The binder covers a largely helical surface on a DUF4168 domain-containing protein from Flavobacteriales. The patch is acidic, with aspartates and a glutamate surrounding a small nonpolar area of methionine, alanine and valine. The binder is a nanobody of 117 residues. All structures and changes in binding described here are computed, and none has been measured.

Target sequence: MKKLFLTLTLALASTALFAQIPSMNSMGIDPGKQTDMLMEQLASKIDMSDEQVAKMTDIHNEFFKAADKIVESGTMEQMNKLMGEKDSKVQSLLSKEDFIKYKEVTKQSTGALLDKMRKKSKE

Starting nanobody: DVQLVESGGGVVQPGGSLRLSCVASGYSISMFVMGWYRQAPGKEREKVAHIFTLGNTKYADSAKGRFTISRDESKNTVYLQMNSLRPEDTAAYYCRARSFSRQLNYWGQGTLVTVSS

Predicted structure:
């Protein structure tokens, strides 16, 4: 956070500005943090080249940004399509063995996104 | 920018120990996956050890049981403790700081380790 930005927004200052500091849920929604968490999990289990890492990172930065928007104002069909497109791109980059590990690693985060969609659809 | 400075290399006999240090400046090492790599003459650079942002570690098979990566955030420093050194560990050792989502990748200049009798 930039000091200047905080001072410019400070009418009532205090703890309200610190509501811009990510909560536990906001950190779980932050596309950059989600990509970092996933890529670190993957890097701990799969030996990827620097080129694979760069492409995998790009795929997941784009995925989490798009997923965020779909949770906000999209449909389950759009989310399922996005997940399928992401999986196709990843499958083309990884060996069969590594793609199996990728699906294992991403199972929990995939489930969390689908759960968010189900909650949003009931509002 | 992140700057990484390695130290602690030198000449040691087989079976000996060395502790490498990598001091970072510019940003906290807590923001990065920190790693040690090495390159022997005529060989490609290879992974040795990583410490991830949550503190979990991963080692190359050649390093398991002999090398330990650790960090001290108060000193903004990452270490590689190398025990039971062998001649095949002779290499230049490099520190790496990496942030995936930010596409950031920084290397130190390296410190030379020579294991010979």
């Amino acid at each position: 956070m930039k000091k200047l930005f905080l001072t410019l927004t400070l009418a009532l200052a205090s703890t309200a500005l610190f509501a811009q500091i990510p909560s536990m849920n906001s950190m779980g929604i932050d596309p950059g943090k989600q990509t970092d968490m996933l890529m670190e999990q993957l890097a701990s289990k799969i030996d990827m080249s620097d080129e694979q890492v760069a492409k995998m990172t790009d795929i997941h930065n784009e995925f989490f940004k798009a997923a965020d928007k779909i949770v906000e104002s999209g449909t389950m069909e759009q989310m399922n399509k996005l997940m399928g497109e992401k999986d196709s791109k990843v499958q083309s980059l990884l060996s069969k063995e590594d793609f199996i590990k990728y699906k294992e690693v991403t199972k929990q985060s995939t489930g969390a996104l689908l759960d968010k969609m189900r909650k949003k659809s009931k509002e | 920018d992140v700057q990484l400075v390695e130290s602690g290399g030198g000449v040691v006999q087989p079976g000996g120990s060395l502790r490498l240090s990598c001091v970072a400046s510019g940003y906290s090492i807590s923001m990065f996956v920190m790693g040690w790599y090495r390159q022997a003459p005529g060989k490609e650079r290879e992974k040795v050890a990583h410490i991830f942002t949550l503190g979990n570690t991963k080692y190359a098979d050649s390093a398991k049981g002999r090398f330990t990566i650790s960090r001290d955030e108060s000193k903004n420093t990452v270490y590689l403790q190398m025990n039971s050194l062998r001649p095949e560990d002779t290499a230049a050792y490099y520190c790496r700081a990496r942030s995936f989502s930010r596409q950031l990748n920084y290397w130190g200049q390296g410190t030379l380790v020579t294991v010979s009798s």

Numbering runs sequentially along each chain and follows no antibody scheme. The starting design is the current lead. Its Val33 in CDR1 and Phe52 and Thr53 in CDR2 gather around target Glu40, while its Lys58 pairs with target Asp47. In CDR3, Arg96 and Arg98 form salt bridges with target Asp50, Phe100 covers target Met39, Glu40 and Val53, and binder Ser101 and Gln103 supply hydrogen bonds.

The R96Y, Q103R variant is set against the current lead, and its predicted binding is far inferior. In the lead, Arg96 pairs with target Asp50 and Gln103 hydrogen-bonds to target Asp58. The variant cannot be placed reliably on the target, so its contacts are unknown. Tyrosine gives up a positive charge and arginine adds one elsewhere in CDR3, but their effects cannot be separated here.

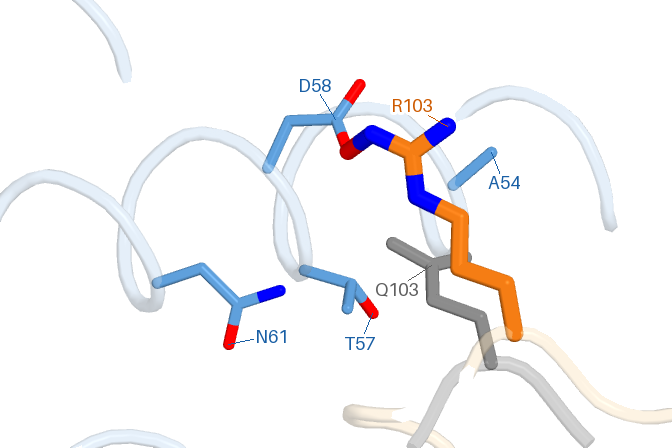
Binder substitution Q103R is shown with the old side chain in gray, the new one in orange, and target Ala54, Thr57, Asp58 and Asn61 in blue. Each close-up shows one of several predicted models, with close polar atoms joined by dashes; the text follows the consensus of the predictions, so the two can differ.

The I29V variant brings no real gain or loss in predicted binding. Neither isoleucine nor the smaller valine keeps a contact with the target from this CDR1 position, which probably explains the tolerance. Ile29 stays.

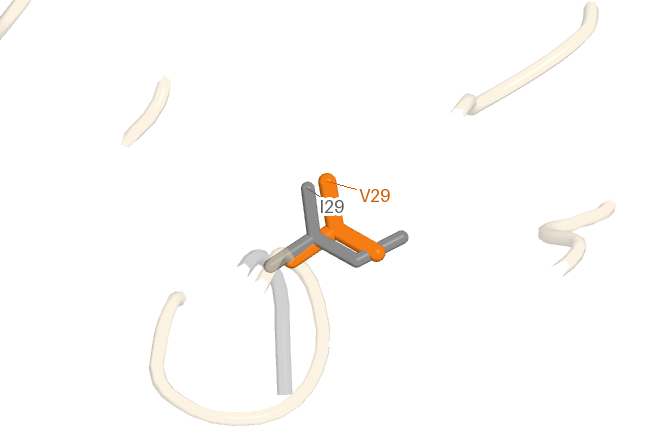
Binder substitution I29V is shown with the old binder laid onto the new pose and no target residue near enough to draw.

In silico, the F52L variant's affinity declines relative to the current lead. The Phe52 ring in CDR2 lies against target Glu40, Ala43 and Ser44, whereas leucine reaches only Glu40. Binder His50 picks up a contact with target Ala43, but binder Lys58 loses its hydrogen bond to that residue's backbone. A broad, flat ring seems to cover this stretch of helix better than a smaller branched chain, and Phe52 is kept.

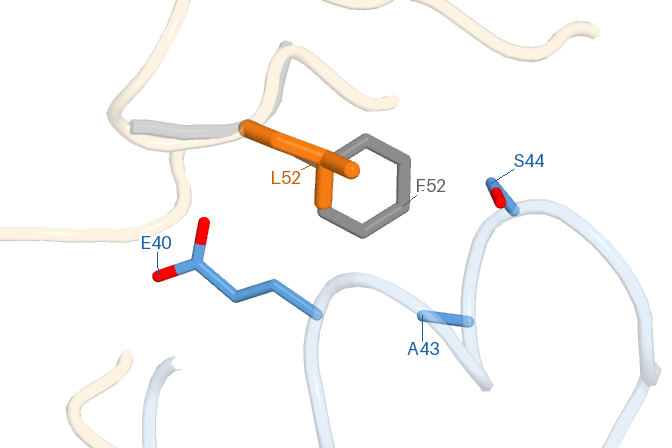
Binder substitution F52L is shown beside target Glu40, Ala43 and Ser44, with the old binder laid onto the new pose.

From what the model says, V33T with R96Y likely diminishes binding. Thr33 turns a packing contact with target Glu40 into a hydrogen bond, while Tyr96 gives up the salt bridge to target Asp50 and finds no lasting partner. The lost charge pair may outweigh the new bond, although neither substitution is tested alone. Since Tyr96 allows a defined pose here, Q103R may have contributed to the larger loss earlier. The lead stands.

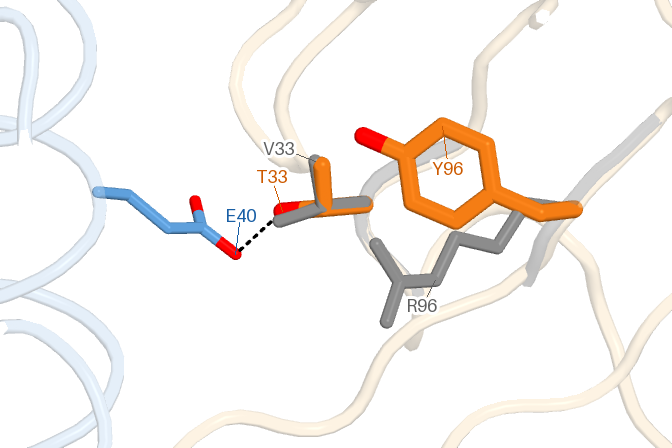
Binder substitutions V33T and R96Y are shown with target Glu40, the old binder laid onto the new pose.

Should the binder carry R96H and Q103D, its affinity is expected to fall sharply. No dependable pose emerges. Histidine is shorter than arginine and mostly neutral, so it is probably a poor partner for target Asp50. Aspartate places a negative charge where Gln103 bonds to target Asp58, inviting repulsion. Either could account for the loss, and both are dropped.

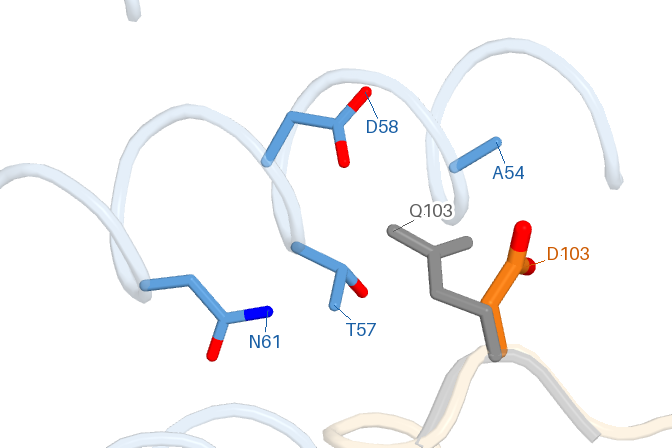
Binder substitution Q103D is shown near target Ala54, Thr57, Asp58 and Asn61, with the variant laid onto the earlier pose.

Entry note: the L54R, K58R variant is predicted to bind about as tightly as the current lead. CDR2 position 54 only grazes target Glu40 with either side chain. Arg58 preserves the salt bridge to target Asp47 and trades the hydrogen bond to the backbone of target Ala43 for bonds to the backbone of Ser44 and Lys45. Either positive residue appears to serve at 58, and neither substitution is carried forward.

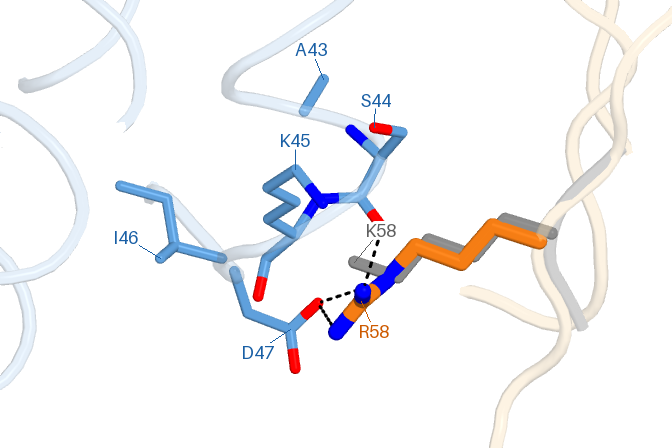
Binder substitution K58R is shown with target Ala43, Ser44, Lys45, Ile46 and Asp47.

The F100L variant is compared with the current lead, and its computed binding proves far inferior. Phe100 in CDR3 rests on target Met39, Glu40 and Val53, and with leucine the model finds no convincing placement. This single substitution suggests that hydrophobicity is not enough, and that the nonpolar area needs the size and flat face of a ring. Phe100 remains.

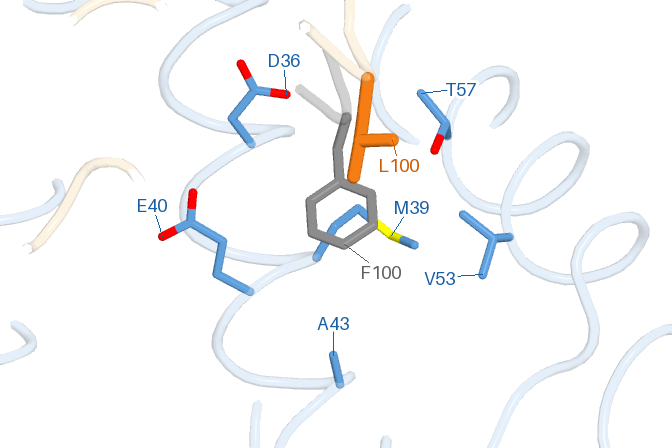
Binder substitution F100L is shown among target Asp36, Met39, Glu40, Ala43, Val53 and Thr57.

The F52M, T53L variant is one to drop, with much weaker predicted binding. In the lead, Thr53 hydrogen-bonds to target Glu40 through both backbone and side chain, next to the Phe52 ring. Leucine has no hydroxyl to offer that carboxylate, and methionine replaces the ring with a flexible chain. Both plausibly loosen CDR2, though the variant's pose is too uncertain to confirm it.

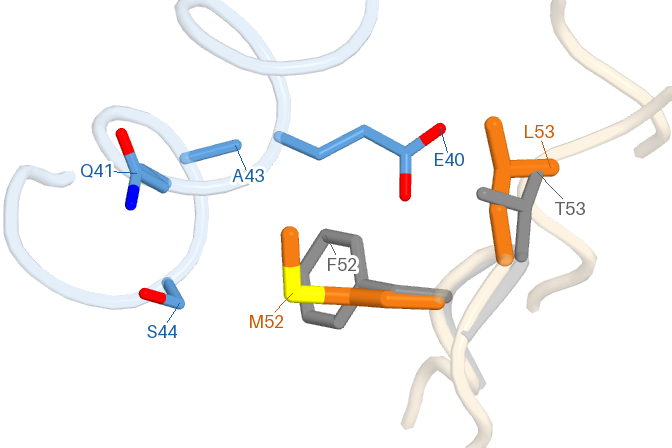
Binder substitutions F52M and T53L are shown near target Glu40, Gln41, Ala43 and Ser44, with the variant laid onto the earlier pose.

In silico, the affinity of the V33K, T53N variant declines steeply relative to the current lead. Both original residues touch target Glu40, and the variant has no trustworthy pose. Lysine might seem a natural partner for glutamate, but it may be too long for the space valine occupies. Asparagine may also miss the hydrogen-bond geometry of threonine. Neither is retained.

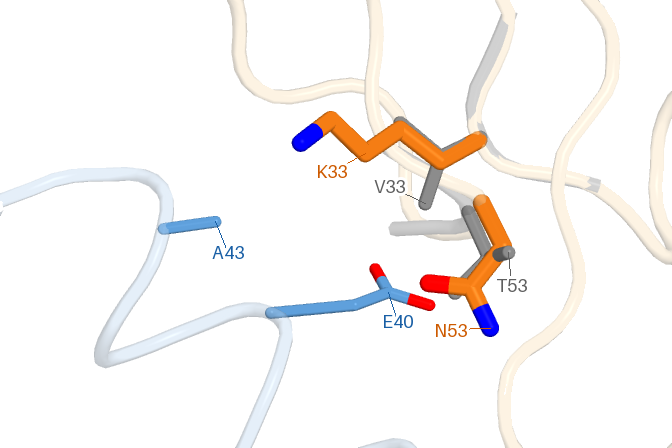
Binder substitutions V33K and T53N are shown near target Glu40 and Ala43, with the variant laid onto the earlier pose.

According to the model, R98Y with S99P likely diminishes binding a great deal. In the lead, Arg98 pairs with target Asp50 and Ser99 lightly brushes target Asp36. The variant's placement is unresolved. Proline restricts the backbone just before binder Phe100 and Ser101 and could distort CDR3, but the bulky tyrosine may be responsible too. The lead is unchanged.

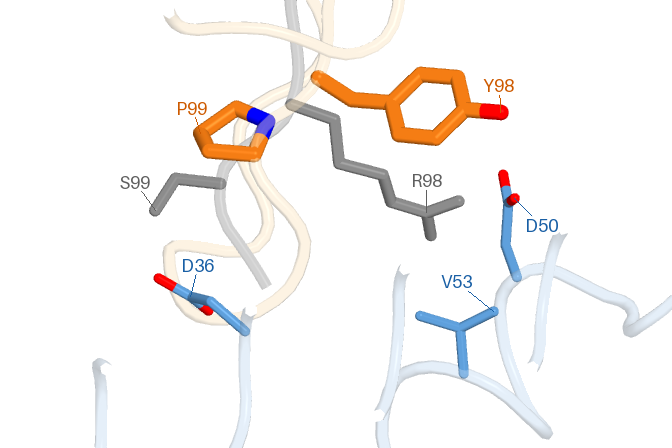
Binder substitutions R98Y and S99P are shown with target Asp36, Asp50 and Val53.

Should the binder carry L54Q and R98Q, its affinity is predicted to rise. Gln54, like leucine, only skims target Glu40. Gln98 gives up the salt bridge to target Asp50 and makes just a faint contact with target Val53, while binder Gln103 gains a hydrogen bond to the backbone of target Ala54. The Arg98 salt bridge is thus dispensable in this setting. CDR3 may settle better with glutamine, although the credit cannot be divided between the substitutions. This variant becomes the current lead.

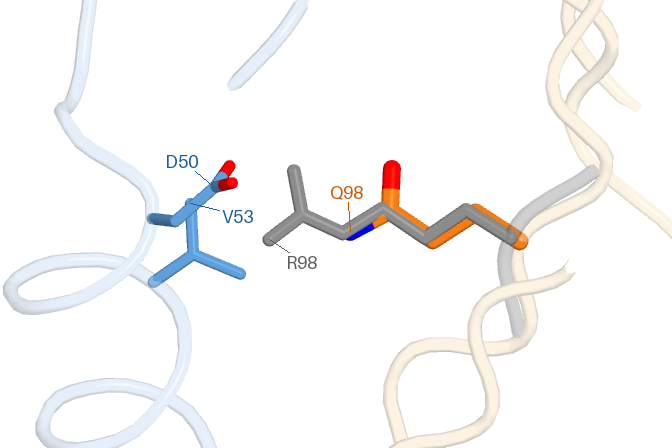
Binder substitution R98Q is shown with target Asp50 and Val53.

Entry note: the Q54Y, Q103A variant is modelled as binding far less tightly than the current lead. Tyr54 stays at the fringe of target Glu40. Ala103 loses the glutamine's hydrogen bonds to target Asp58 and the Ala54 backbone, along with its contact with target Thr57. The pose shifts, and binder Ser101 loses its backbone bond to target Asn61. The contacts point to position 103 as the likelier cause, without clearing the tyrosine. Both substitutions are discarded.

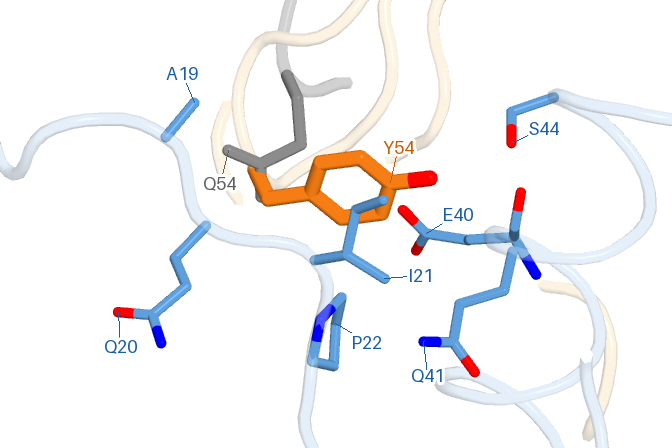
Binder substitution Q54Y is shown with target Ala19, Gln20, Ile21, Pro22, Glu40, Gln41 and Ser44.

The M31F variant is set against the current lead, and its predicted binding is essentially indistinguishable. Neither side chain at this CDR1 position holds a steady contact in this comparison, so the ring apparently has little to add. Met31 stays.

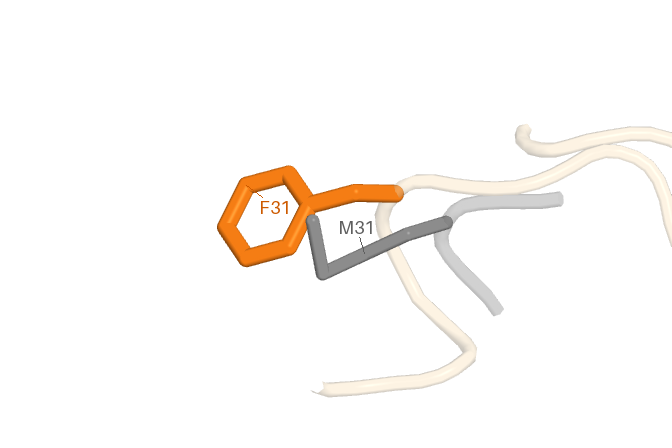
Binder substitution M31F is shown with no target residue close enough to draw.

The F52R, S101T variant is dropped, as it is predicted to bind the target far worse. In the lead, Ser101 nestles against target Gly32 and Thr35 and hydrogen-bonds to target Asp36, Asn61 and the Gly32 backbone. Threonine's extra methyl may crowd this site, while arginine removes the ring that covers target Glu40, Ala43 and Ser44. With no reliable pose and two substitutions, the cause remains open.

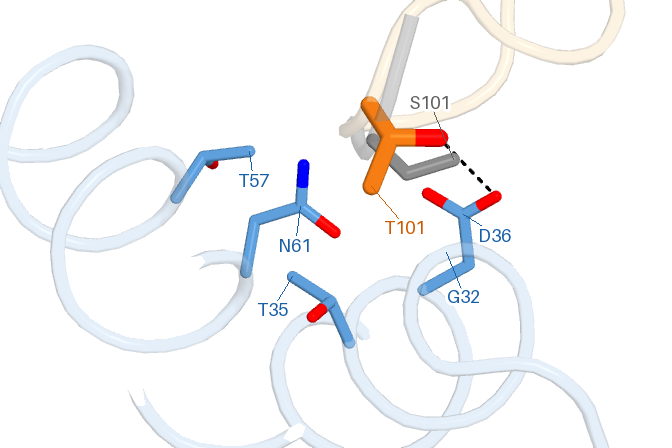
Binder substitution S101T is shown with target Gly32, Thr35, Asp36, Thr57 and Asn61.

In silico, the S99I variant's affinity improves greatly over the current lead. Isoleucine, like serine, has only marginal contact with target Asp36, so its own contacts do not explain the gain. Elsewhere, binder Phe100 now reaches target Ala43 and binder Gln103 leans on target Ala54, while binder Lys58 loses its bond to the target Ala43 backbone. The branched side chain may steady CDR3 in a shape that seats its neighbours better. Ile99 joins Gln54 and Gln98 in the current lead.

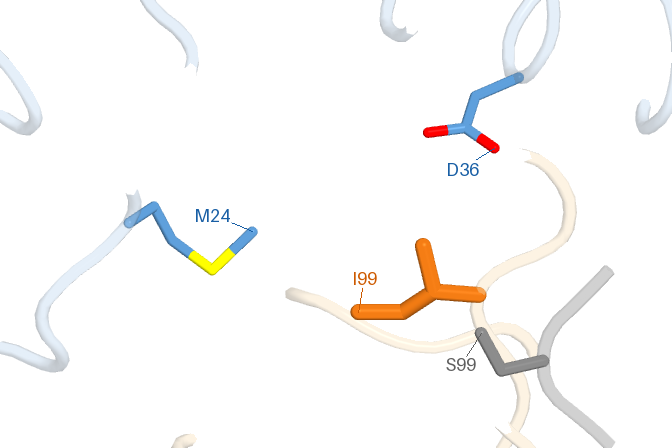
Binder substitution S99I is shown with target Met24 and Asp36.

From what the model says, S28D with S101V likely weakens binding severely. CDR1 position 28 has no lasting contact before or after. Val101 lies against target Gly32, Thr35 and Asp36 and keeps its backbone bond to Asp36, but the serine hydroxyl's bonds to target Gly32 and Asp36 are gone, as is the backbone bond to target Asn61. That loss is the likelier cause, though added negative charge may also suit this acidic surface poorly. Both serines stay.

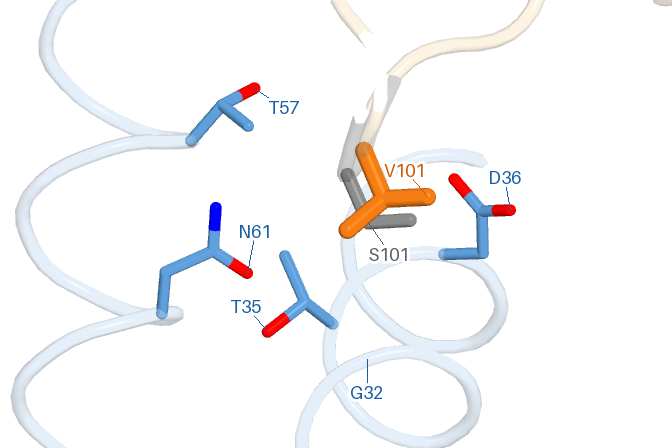
Binder substitution S101V is shown with target Gly32, Thr35, Asp36, Thr57 and Asn61.

Should the binder carry F100Y, its affinity is expected to hold about steady. Tyrosine keeps the backbone hydrogen bond to target Asp36 and still covers target Met39, Glu40 and Val53, losing only the contact with target Ala43. Set beside the leucine result, this suggests that the aromatic ring is what matters. Phe100 is retained.

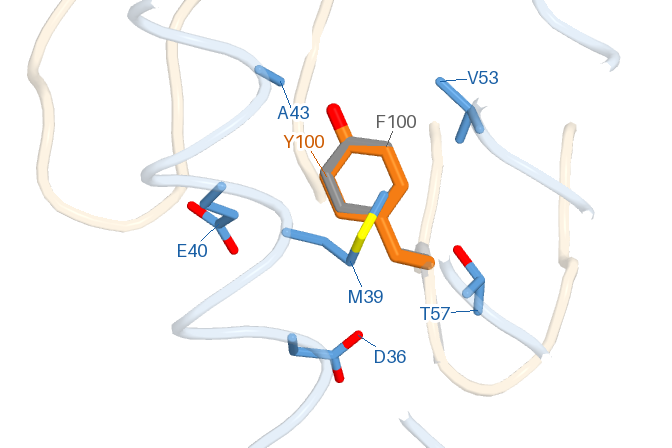
Binder substitution F100Y is shown among target Asp36, Met39, Glu40, Ala43, Val53 and Thr57.

The best design overall carries L54Q, R98Q and S99I. It is predicted to bind far better than the starting nanobody, and its interface is modelled with confidence.

Final nanobody: DVQLVESGGGVVQPGGSLRLSCVASGYSISMFVMGWYRQAPGKEREKVAHIFTQGNTKYADSAKGRFTISRDESKNTVYLQMNSLRPEDTAAYYCRAQIFSRQLNYWGQGTLVTVSS

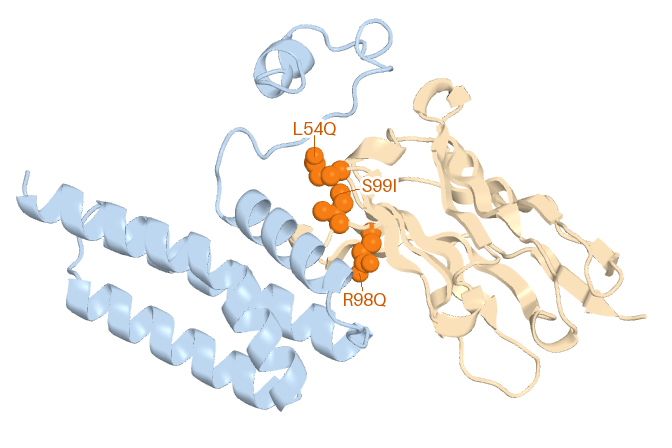
The whole final complex is shown with the target in pale blue, the binder in pale orange, and the side chains changed by L54Q, R98Q and S99I as orange spheres.

Against this target, the predictions favor two aromatic rings surrounded by well-placed polar partners for the acidic residues. Binder position 100 suits phenylalanine or tyrosine over target Met39 and Val53, and position 52 suits phenylalanine along target Glu40, Ala43 and Ser44. The favored hydrogen bonds run from binder Thr53 to target Glu40, from binder Ser101 to target Gly32 and Asp36, and from binder Gln103 to target Ala54 and Asp58, with the compact binder Val33 also resting on target Glu40. Positive charge appears useful at binder position 96, facing target Asp50, and at 58, where lysine or arginine meets target Asp47. Isoleucine at 99 gives the clearest gain, possibly by shaping CDR3, and glutamines at 54 and 98 are favored as a pair.

The predictions argue against leucine in place of either ring. With less certainty, because these substitutions come in pairs, they also disfavor losing Arg96, replacing Thr53 or Gln103, branching at 101, lysine at 33, and tyrosine at 98 with proline at 99. Although the surface is acidic, no variant with added positive charge improves predicted binding, so fit and hydrogen-bond geometry seem the better guides.